User: The target is antibiotic biosynthesis monooxygenase from Proteus: MIKVIAEDFIKSGSIETVLPLYQELVKASQQEALCISYDLFVDEKDPGHFIFIESWPNKEALDIHCNSEHFRRIIPMIKQYTKAESKITLVNSVFDKNID

The starting nanobody is: EVQLVESGGGLVQPGRSLTLSCAASGFTVSDYIMTWYRQAPGKQRELVAFIFGEDIMYADSVKGRFTISRDNAKNSIYLQMNSLRPEDTALYYCAAALSWRFFYVGGGQYWGQGTQVTVSS

In silico complex, binder last:
Amino acid sequence: MIKVIAEDFIKSGSIETVLPLYQELVKASQQEALCISYDLFVDEKDPGHFIFIESWPNKEALDIHCNSEHFRRIIPMIKQYTKAESKITLVNSVFDKNID
Amino acid sequence: EVQLVESGGGLVQPGRSLTLSCAASGFTVSDYIMTWYRQAPGKQRELVAFIFGEDIMYADSVKGRFTISRDNAKNSIYLQMNSLRPEDTALYYCAAALSWRFFYVGGGQYWGQGTQVTVSS
């Protein structure tokens, strides 16, 4: 299992515009057969700093997600409104690796 | 030895047209998400258009005026820019991303040096 932290930095004037796009992306992503979890949060200190926290079985499932119809359609629509480059960090648990 | 080489930039009057070219070597353009970006001085880089397979997208600011295309035989992409405006003045880059994940984070694994387009009267 891999955990993914993906961060978008949205222009302050565009937040209302991107919210419906994010809502559709989250809903469709949660319905993917390989999706363990897919949730969107916002930075308490920056309303344009959106943070995805995702769980996938492996990198191949993440790549399937990134090739999905909803990703390929929606992500470019959101990119028009970013104020900085997005980030992805793939993370592993430090302590709880041996217990289901 | 991957290279992307942009050409076709120049100084033009408002309302005129230009065609930019991006010639690739070291990889096959049809295997990559190929993107035109532009950056004006003091501004952030912005997406202009991309092409991958049959997927094409334009930024709202250029839709209807610009056309992206691919020529697999020449291993190149093009940007036809019509009805140019002063706000189109920028350094234009092409970029290549092997995956949609890489496209998401920065727009490309490989970048050209850029070609300058200046629109002024």
């Amino acid at each position: 299992m891999i955990k993914v932290i993906a961060e978008d930095f949205i222009k302050s004037g565009s937040i209302e515009t991107v919210l419906p796009l994010y809502q559709e992306l989250v809903k469709a992503s949660q319905q993917e057969a390989l999706c363990i979890s897919y949730d969107l949060f916002v930075d308490e200190k920056d309303p344009g700093h959106f943070i995805f926290i995702e769980s996938w079985p492996n990198k191949e499932a993440l790549d399937i997600h990134c090739n999905s119809e909803h990703f390929r359609r929606i992500i470019p629509m959101i990119k028009q409104y970013t104020k900085a480059e997005s980030k992805i960090t793939l993370v592993n648990s430090v302590f709880d690796k041996n217990i289901d | 030895e991957v290279q992307l080489v942009e050409s076709g930039g120049g100084l033009v009057q408002p309302g005129r047209s230009l065609t930019l070219s991006c010639a690739a070597s070291g990889f096959t353009v049809s295997d990559y998400i190929m993107t035109w970006y532009r950056q004006a001085p003091g501004k952030q880089r912005e997406l202009v258009a991309f092409i991958f397979g049959e997927d094409i997208m334009y930024a709202d600011s250029v839709k209807g005026r610009f056309t992206i295309s691919r020529d697999n035989a020449k291993n190149s992409i093009y940007l036809q820019m019509n009805s140019l405006r002063p706000e189109d003045t920028a350094l234009y880059y092409c970029a290549a991303a092997l995956s949609w994940r890489f496209f998401y984070v920065g727009g490309g694994q490989y970048w050209g040096q850029g070609t300058q387009v200046t629109v002024s009267s």

Advisor: Every structure and binding outcome here is computed rather than measured.

User: Numbering sequentially along each chain, what happens with Val105 to Leu in the binder's CDR3?

Advisor: It is predicted to weaken binding greatly. Valine rests against target Lys87 and Ile88, whereas the leucine variant cannot be placed reliably, so its contacts offer no explanation. The start remains the working design.

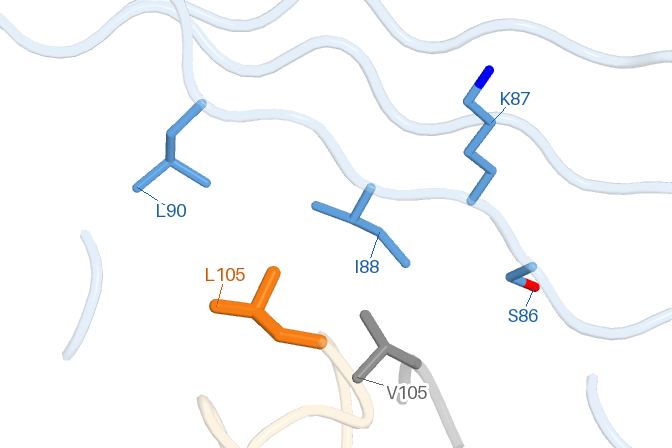
Val105 to Leu, with the old side chain gray, the new one orange, and target residues, including Lys87 and Ile88, blue. These views use one predicted model apiece and draw its polar contacts as dashes; some don't hold up in repeat predictions, and the text doesn't count them.

User: What about Phe50 to Ile in CDR2, with Val105 to Tyr?

Advisor: This variant comes out behind in the prediction. Ile50 still touches target Pro76. Tyr105 keeps target Ile88 and trades Lys87 for Val4, Leu62 and Leu90, while binder Trp100 and Tyr104 lose target Asn67 and Ser86, respectively. The larger ring may unsettle the loop, though either replacement could be responsible.

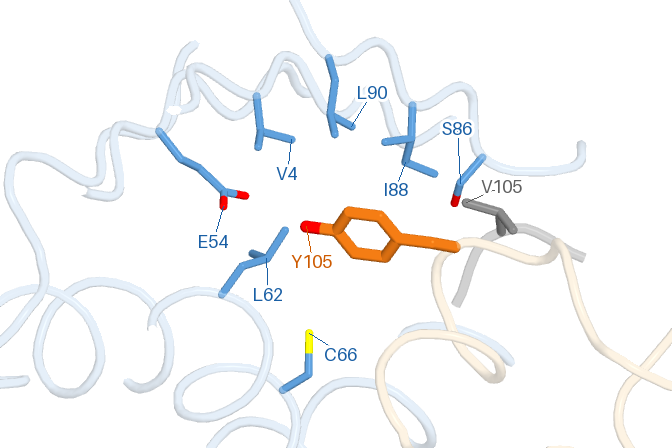
Val105 to Tyr beside target Val4, Leu62, Ile88 and Leu90.

User: And Leu98 to Ser with Phe103 to Trp, both in CDR3?

Advisor: The pair is predicted to strengthen binding, and both enter the working design. Position 98 has no steady target contact before or after, and Trp103 meets target Pro76 and Lys79 just as phenylalanine does. Its broader ring may cover them better, but the contacts do not show which replacement helps.

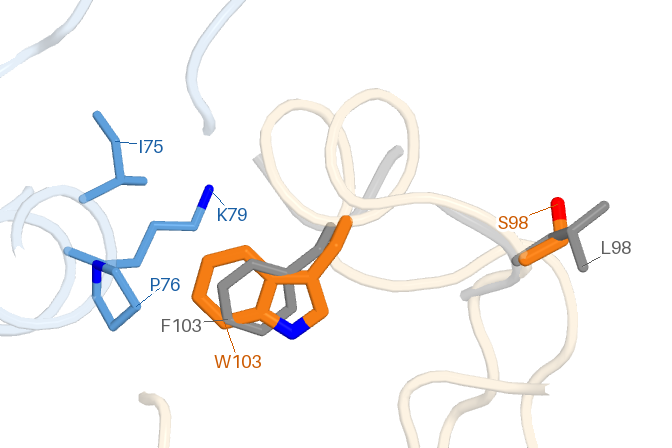
Leu98 to Ser and Phe103 to Trp, with target Ile75, Pro76 and Lys79.

User: How does Trp100 to Phe fare with Val105 to Phe in the same loop?

Advisor: The variant is predicted to bind more weakly than the working design. Trp100 lies against the target's helical residues Cys66, Asn67, Phe71 and Arg72, and the smaller ring keeps only Cys66 and Arg72. Phe105 reaches target Leu90 as well as Ile88. The cost could come from lost coverage at 100, added bulk at 105, or both.

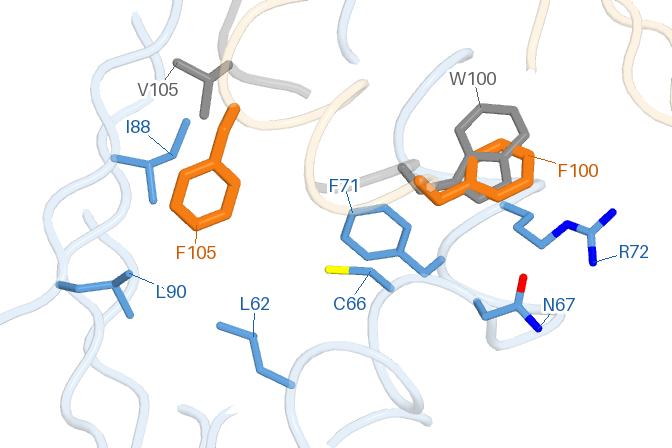
Trp100 to Phe and Val105 to Phe, with target Cys66, Arg72, Ile88 and Leu90.

User: What does Trp100 to Tyr do?

Advisor: It is predicted to be harmless, with no clear gain, so tryptophan stays. Tyrosine gives up target Asn67 but holds Cys66, Phe71 and Arg72, suggesting that another large aromatic can cover this patch adequately.

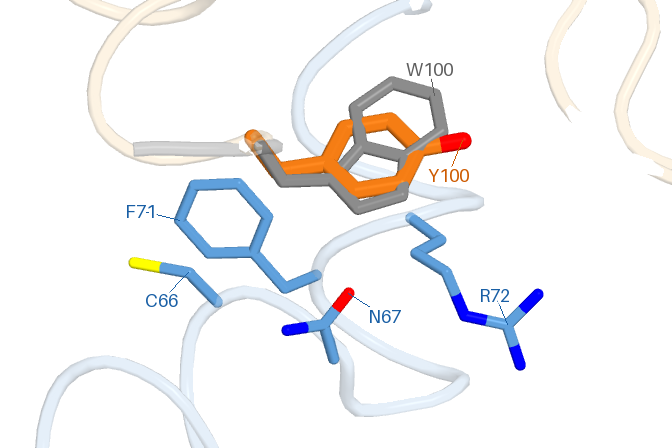
Trp100 to Tyr beside target Cys66, Asn67, Phe71 and Arg72.

User: And Tyr104 to Met in CDR3?

Advisor: That comes out far behind in the prediction. Tyrosine touches target Ala6, Asp8, Phe71, Ile75, Ser86 and Ile88, and hydrogen-bonds to Asp8 and, through backbone, to Lys79. Methionine touches only Cys66, Phe71 and Ile88 and makes neither bond. A flexible, nonpolar chain seems a poor substitute for a ring with a polar tip.

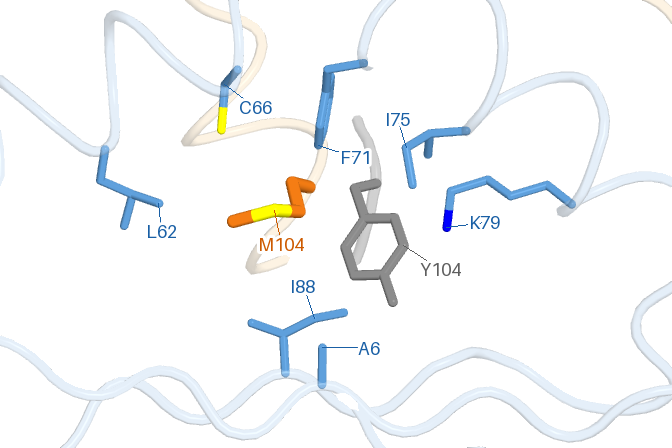
Tyr104 to Met among target Ala6, Cys66, Phe71 and Ile88.

User: What about Arg101 to Tyr with Val105 to Leu, also in CDR3?

Advisor: Together they are predicted to be very harmful. Tyr101 keeps target Leu62 and Cys66 but loses Ile88 and the salt bridge to Asp63. Leu105 touches target Ile88, as valine does. The lost charge may matter, but Leu105 alone already fares badly in the starting design.

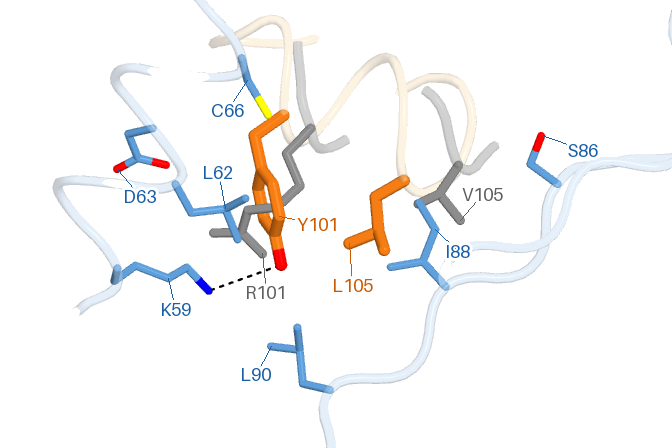
Arg101 to Tyr and Val105 to Leu, with target Leu62, Asp63, Cys66 and Ile88.

User: How about Met57 to Phe in CDR2?

Advisor: This variant is predicted to bind more tightly and becomes the working design. Where methionine touches only target Pro76, phenylalanine also reaches Gln80, and binder Leu47 gains contact with Pro76. A flat, rigid ring probably covers this helix surface better.

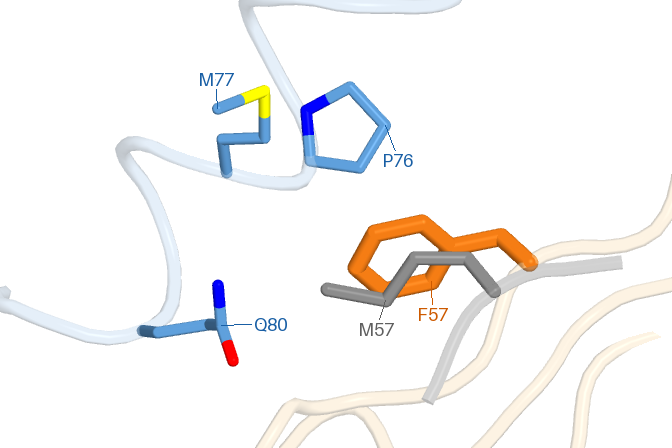
Met57 to Phe beside target Pro76, Met77 and Gln80.

User: What of Phe102 to Val with Gln109 to Asp in CDR3?

Advisor: The pair is predicted to be helpful, and both are carried forward. Neither position steadily touches the target before or after. Elsewhere, binder Phe57 gains target Met77, binder Asp60 hydrogen-bonds to target Tyr81, and binder Arg101 picks up target Ile88, while binder Leu47 leaves Pro76. The effect may be indirect, through loop shape, and cannot be assigned to either replacement.

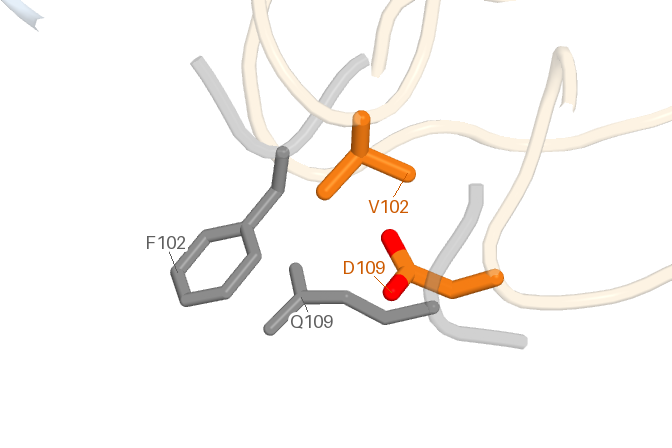
Phe102 to Val and Gln109 to Asp, with no target residue near enough to draw.

User: And Arg101 to Lys?

Advisor: Predicted binding is about the same, so arginine stays. Lysine keeps the salt bridge to target Asp63 and the contact with Cys66. It loses target Leu62 and Ile88 but also avoids the like charge of Lys59, and these changes may offset each other.

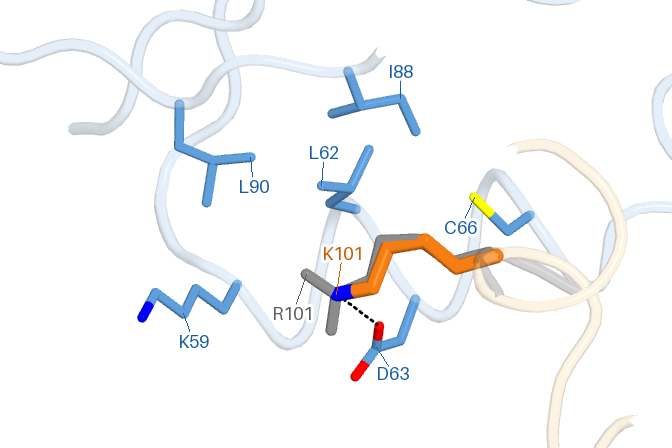
Arg101 to Lys near target Lys59, Leu62, Asp63 and Cys66.

User: What happens with Phe50 to Gln plus Tyr104 to Asn?

Advisor: Binding is predicted to weaken sharply. Gln50 loses target Pro76, Asn104 holds none of tyrosine's contacts, and the binder shifts on the target. Replacing both rings with smaller polar groups apparently removes support for the original placement.

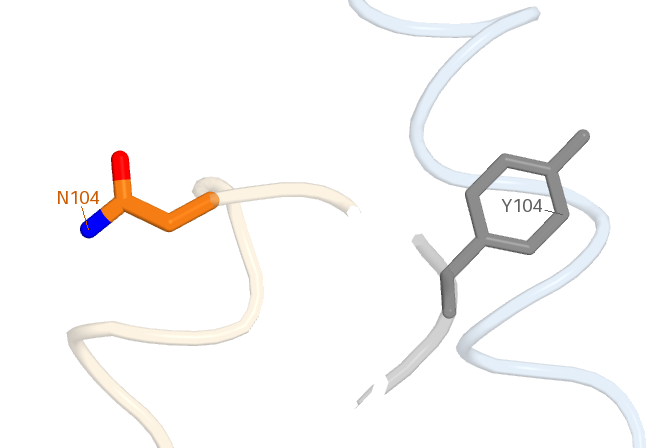
Tyr104 to Asn, with the old binder overlaid on the new pose and no target residue near enough to draw.

User: How does Trp100 to Gln fare?

Advisor: It falls far behind in the prediction. Tryptophan here covers target Cys66, Asn67 and Arg72, whereas glutamine touches Leu62 and Cys66. The binder moves, and its Tyr104 loses target Phe71. Since tyrosine is tolerated at 100, a broad ring seems to be what matters.

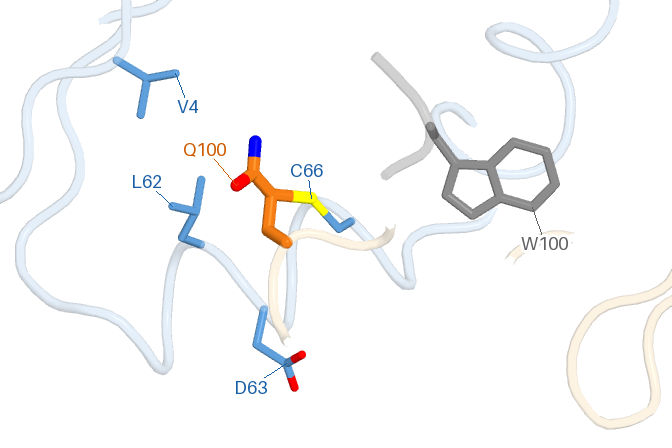
Trp100 to Gln near target Leu62 and Cys66, with the old binder overlaid on the new pose.

User: What about Val105 to Tyr by itself?

Advisor: The variant is predicted to bind much more weakly. Either residue touches target Ile88, but with tyrosine, binder Tyr104 no longer packs against target Asp8, and binder Arg101 moves its packing from target Ile88 to Asp63. Bulk at 105 plausibly displaces its neighbours.

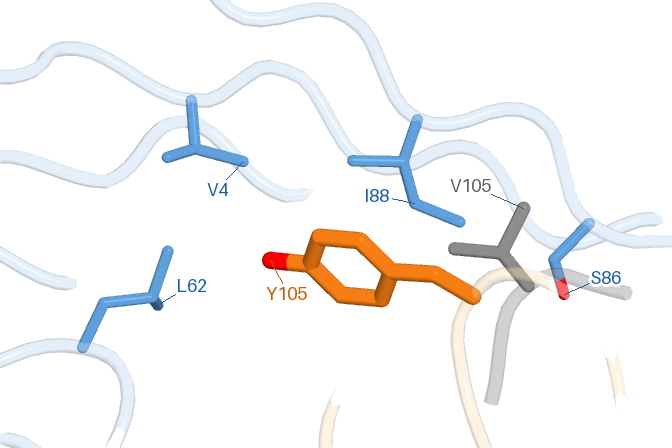
Val105 to Tyr beside target Val4, Leu62, Ser86 and Ile88.

User: And Asp55 to Glu in CDR2?

Advisor: It comes out level in the prediction, and aspartate stays. Both acids form a salt bridge with target Arg72, and the longer glutamate also leans against it. Charge appears more relevant than length here.

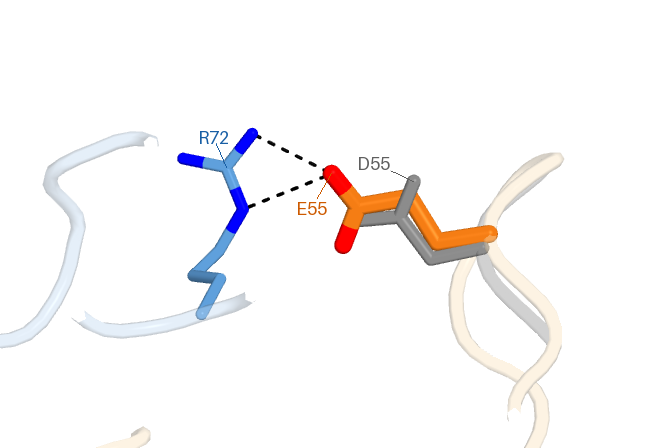
Asp55 to Glu beside target Arg72.

User: What do Arg101 to Glu and Val105 to His do together?

Advisor: They are predicted to be strongly harmful. Glu101 loses arginine's packing and puts a negative charge beside target Asp63, in place of a salt bridge. His105 adds contact with target Lys87 and a hydrogen bond to the Ile88 backbone, and binder Leu47 and Trp103 gain interactions with target Lys79. Repulsion may outweigh these gains, though a larger residue at 105 could also contribute.

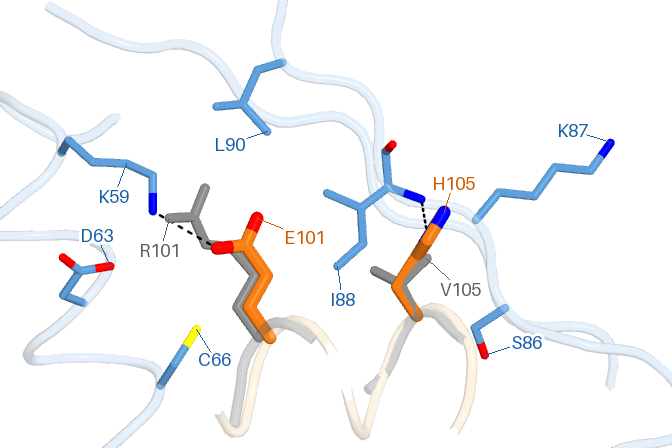
Arg101 to Glu and Val105 to His, with target Asp63, Lys87 and Ile88.

User: And Tyr104 to Asn by itself?

Advisor: It is predicted to weaken binding. Asparagine touches target Phe71 and hydrogen-bonds to Lys79, but loses the Asp8 bond and the rest of tyrosine's packing. The drop is smaller than when Phe50 to Gln accompanies it, suggesting that binder Phe50 also supports the interface.

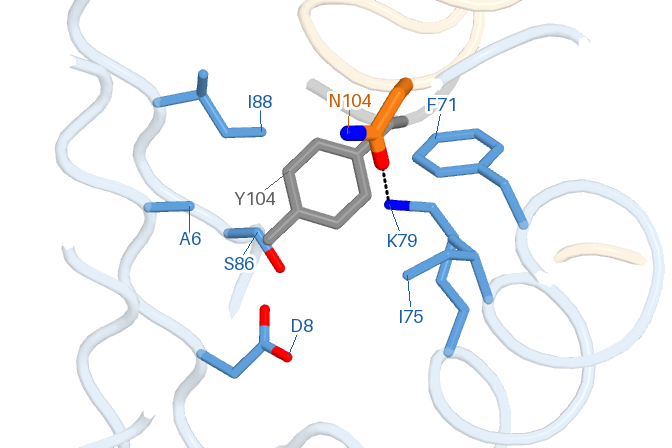
Tyr104 to Asn among target Asp8, Phe71, Lys79 and Ile88.

User: Which design is best overall?

Advisor: It is the working design carrying Met57 to Phe, Leu98 to Ser, Phe102 to Val, Phe103 to Trp and Gln109 to Asp. It is predicted to bind much more tightly than the start, with a confidently modelled interface.

Its sequence is: EVQLVESGGGLVQPGRSLTLSCAASGFTVSDYIMTWYRQAPGKQRELVAFIFGEDIFYADSVKGRFTISRDNAKNSIYLQMNSLRPEDTALYYCAAASSWRVWYVGGGDYWGQGTQVTVSS

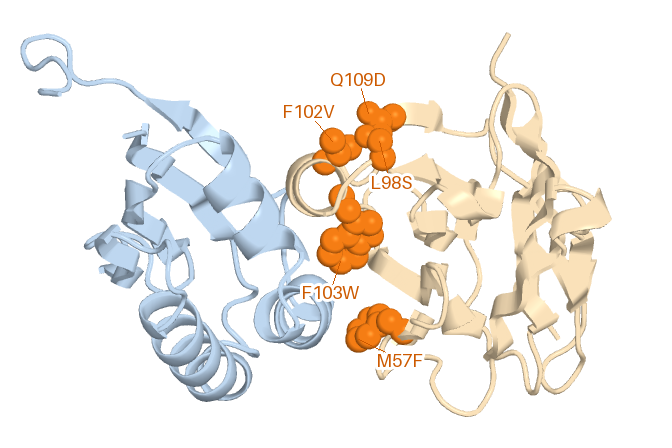
The final complex, with the target pale blue, the binder pale orange, and side chains that differ from the start as orange spheres.

User: What does this target want from a binder?

Advisor: The predictions favor an aromatic-rich CDR3. Tyrosine at 104 spans the target's strand and helix residues and bonds to Asp8, while tryptophan or tyrosine at 100 covers target Cys66 and Arg72. Binder Phe50, Phe57 and Trp103 gather around target Pro76, with the benefit of Phe57 shown on its own and Trp103 favored only as part of a pair with Ser98. Val102 and Asp109 are likewise favored together, without steady target contacts.

Around these rings, the predictions favor complementary charges: arginine or lysine at 101 for target Asp63, and either acid at 55 for target Arg72. The binder's framework adds Gln44, Arg45 and Asp60 against the target stretch from Gln80 to Glu85, though no variant tests them.

Position 105 is best left as a compact valine against target Ile88, since every variant with something larger there comes out behind, even when it adds contacts. The predictions also argue against removing the rings at 100 or 104 and, from paired replacements only, against losing the ring at 50 or the positive charge at 101.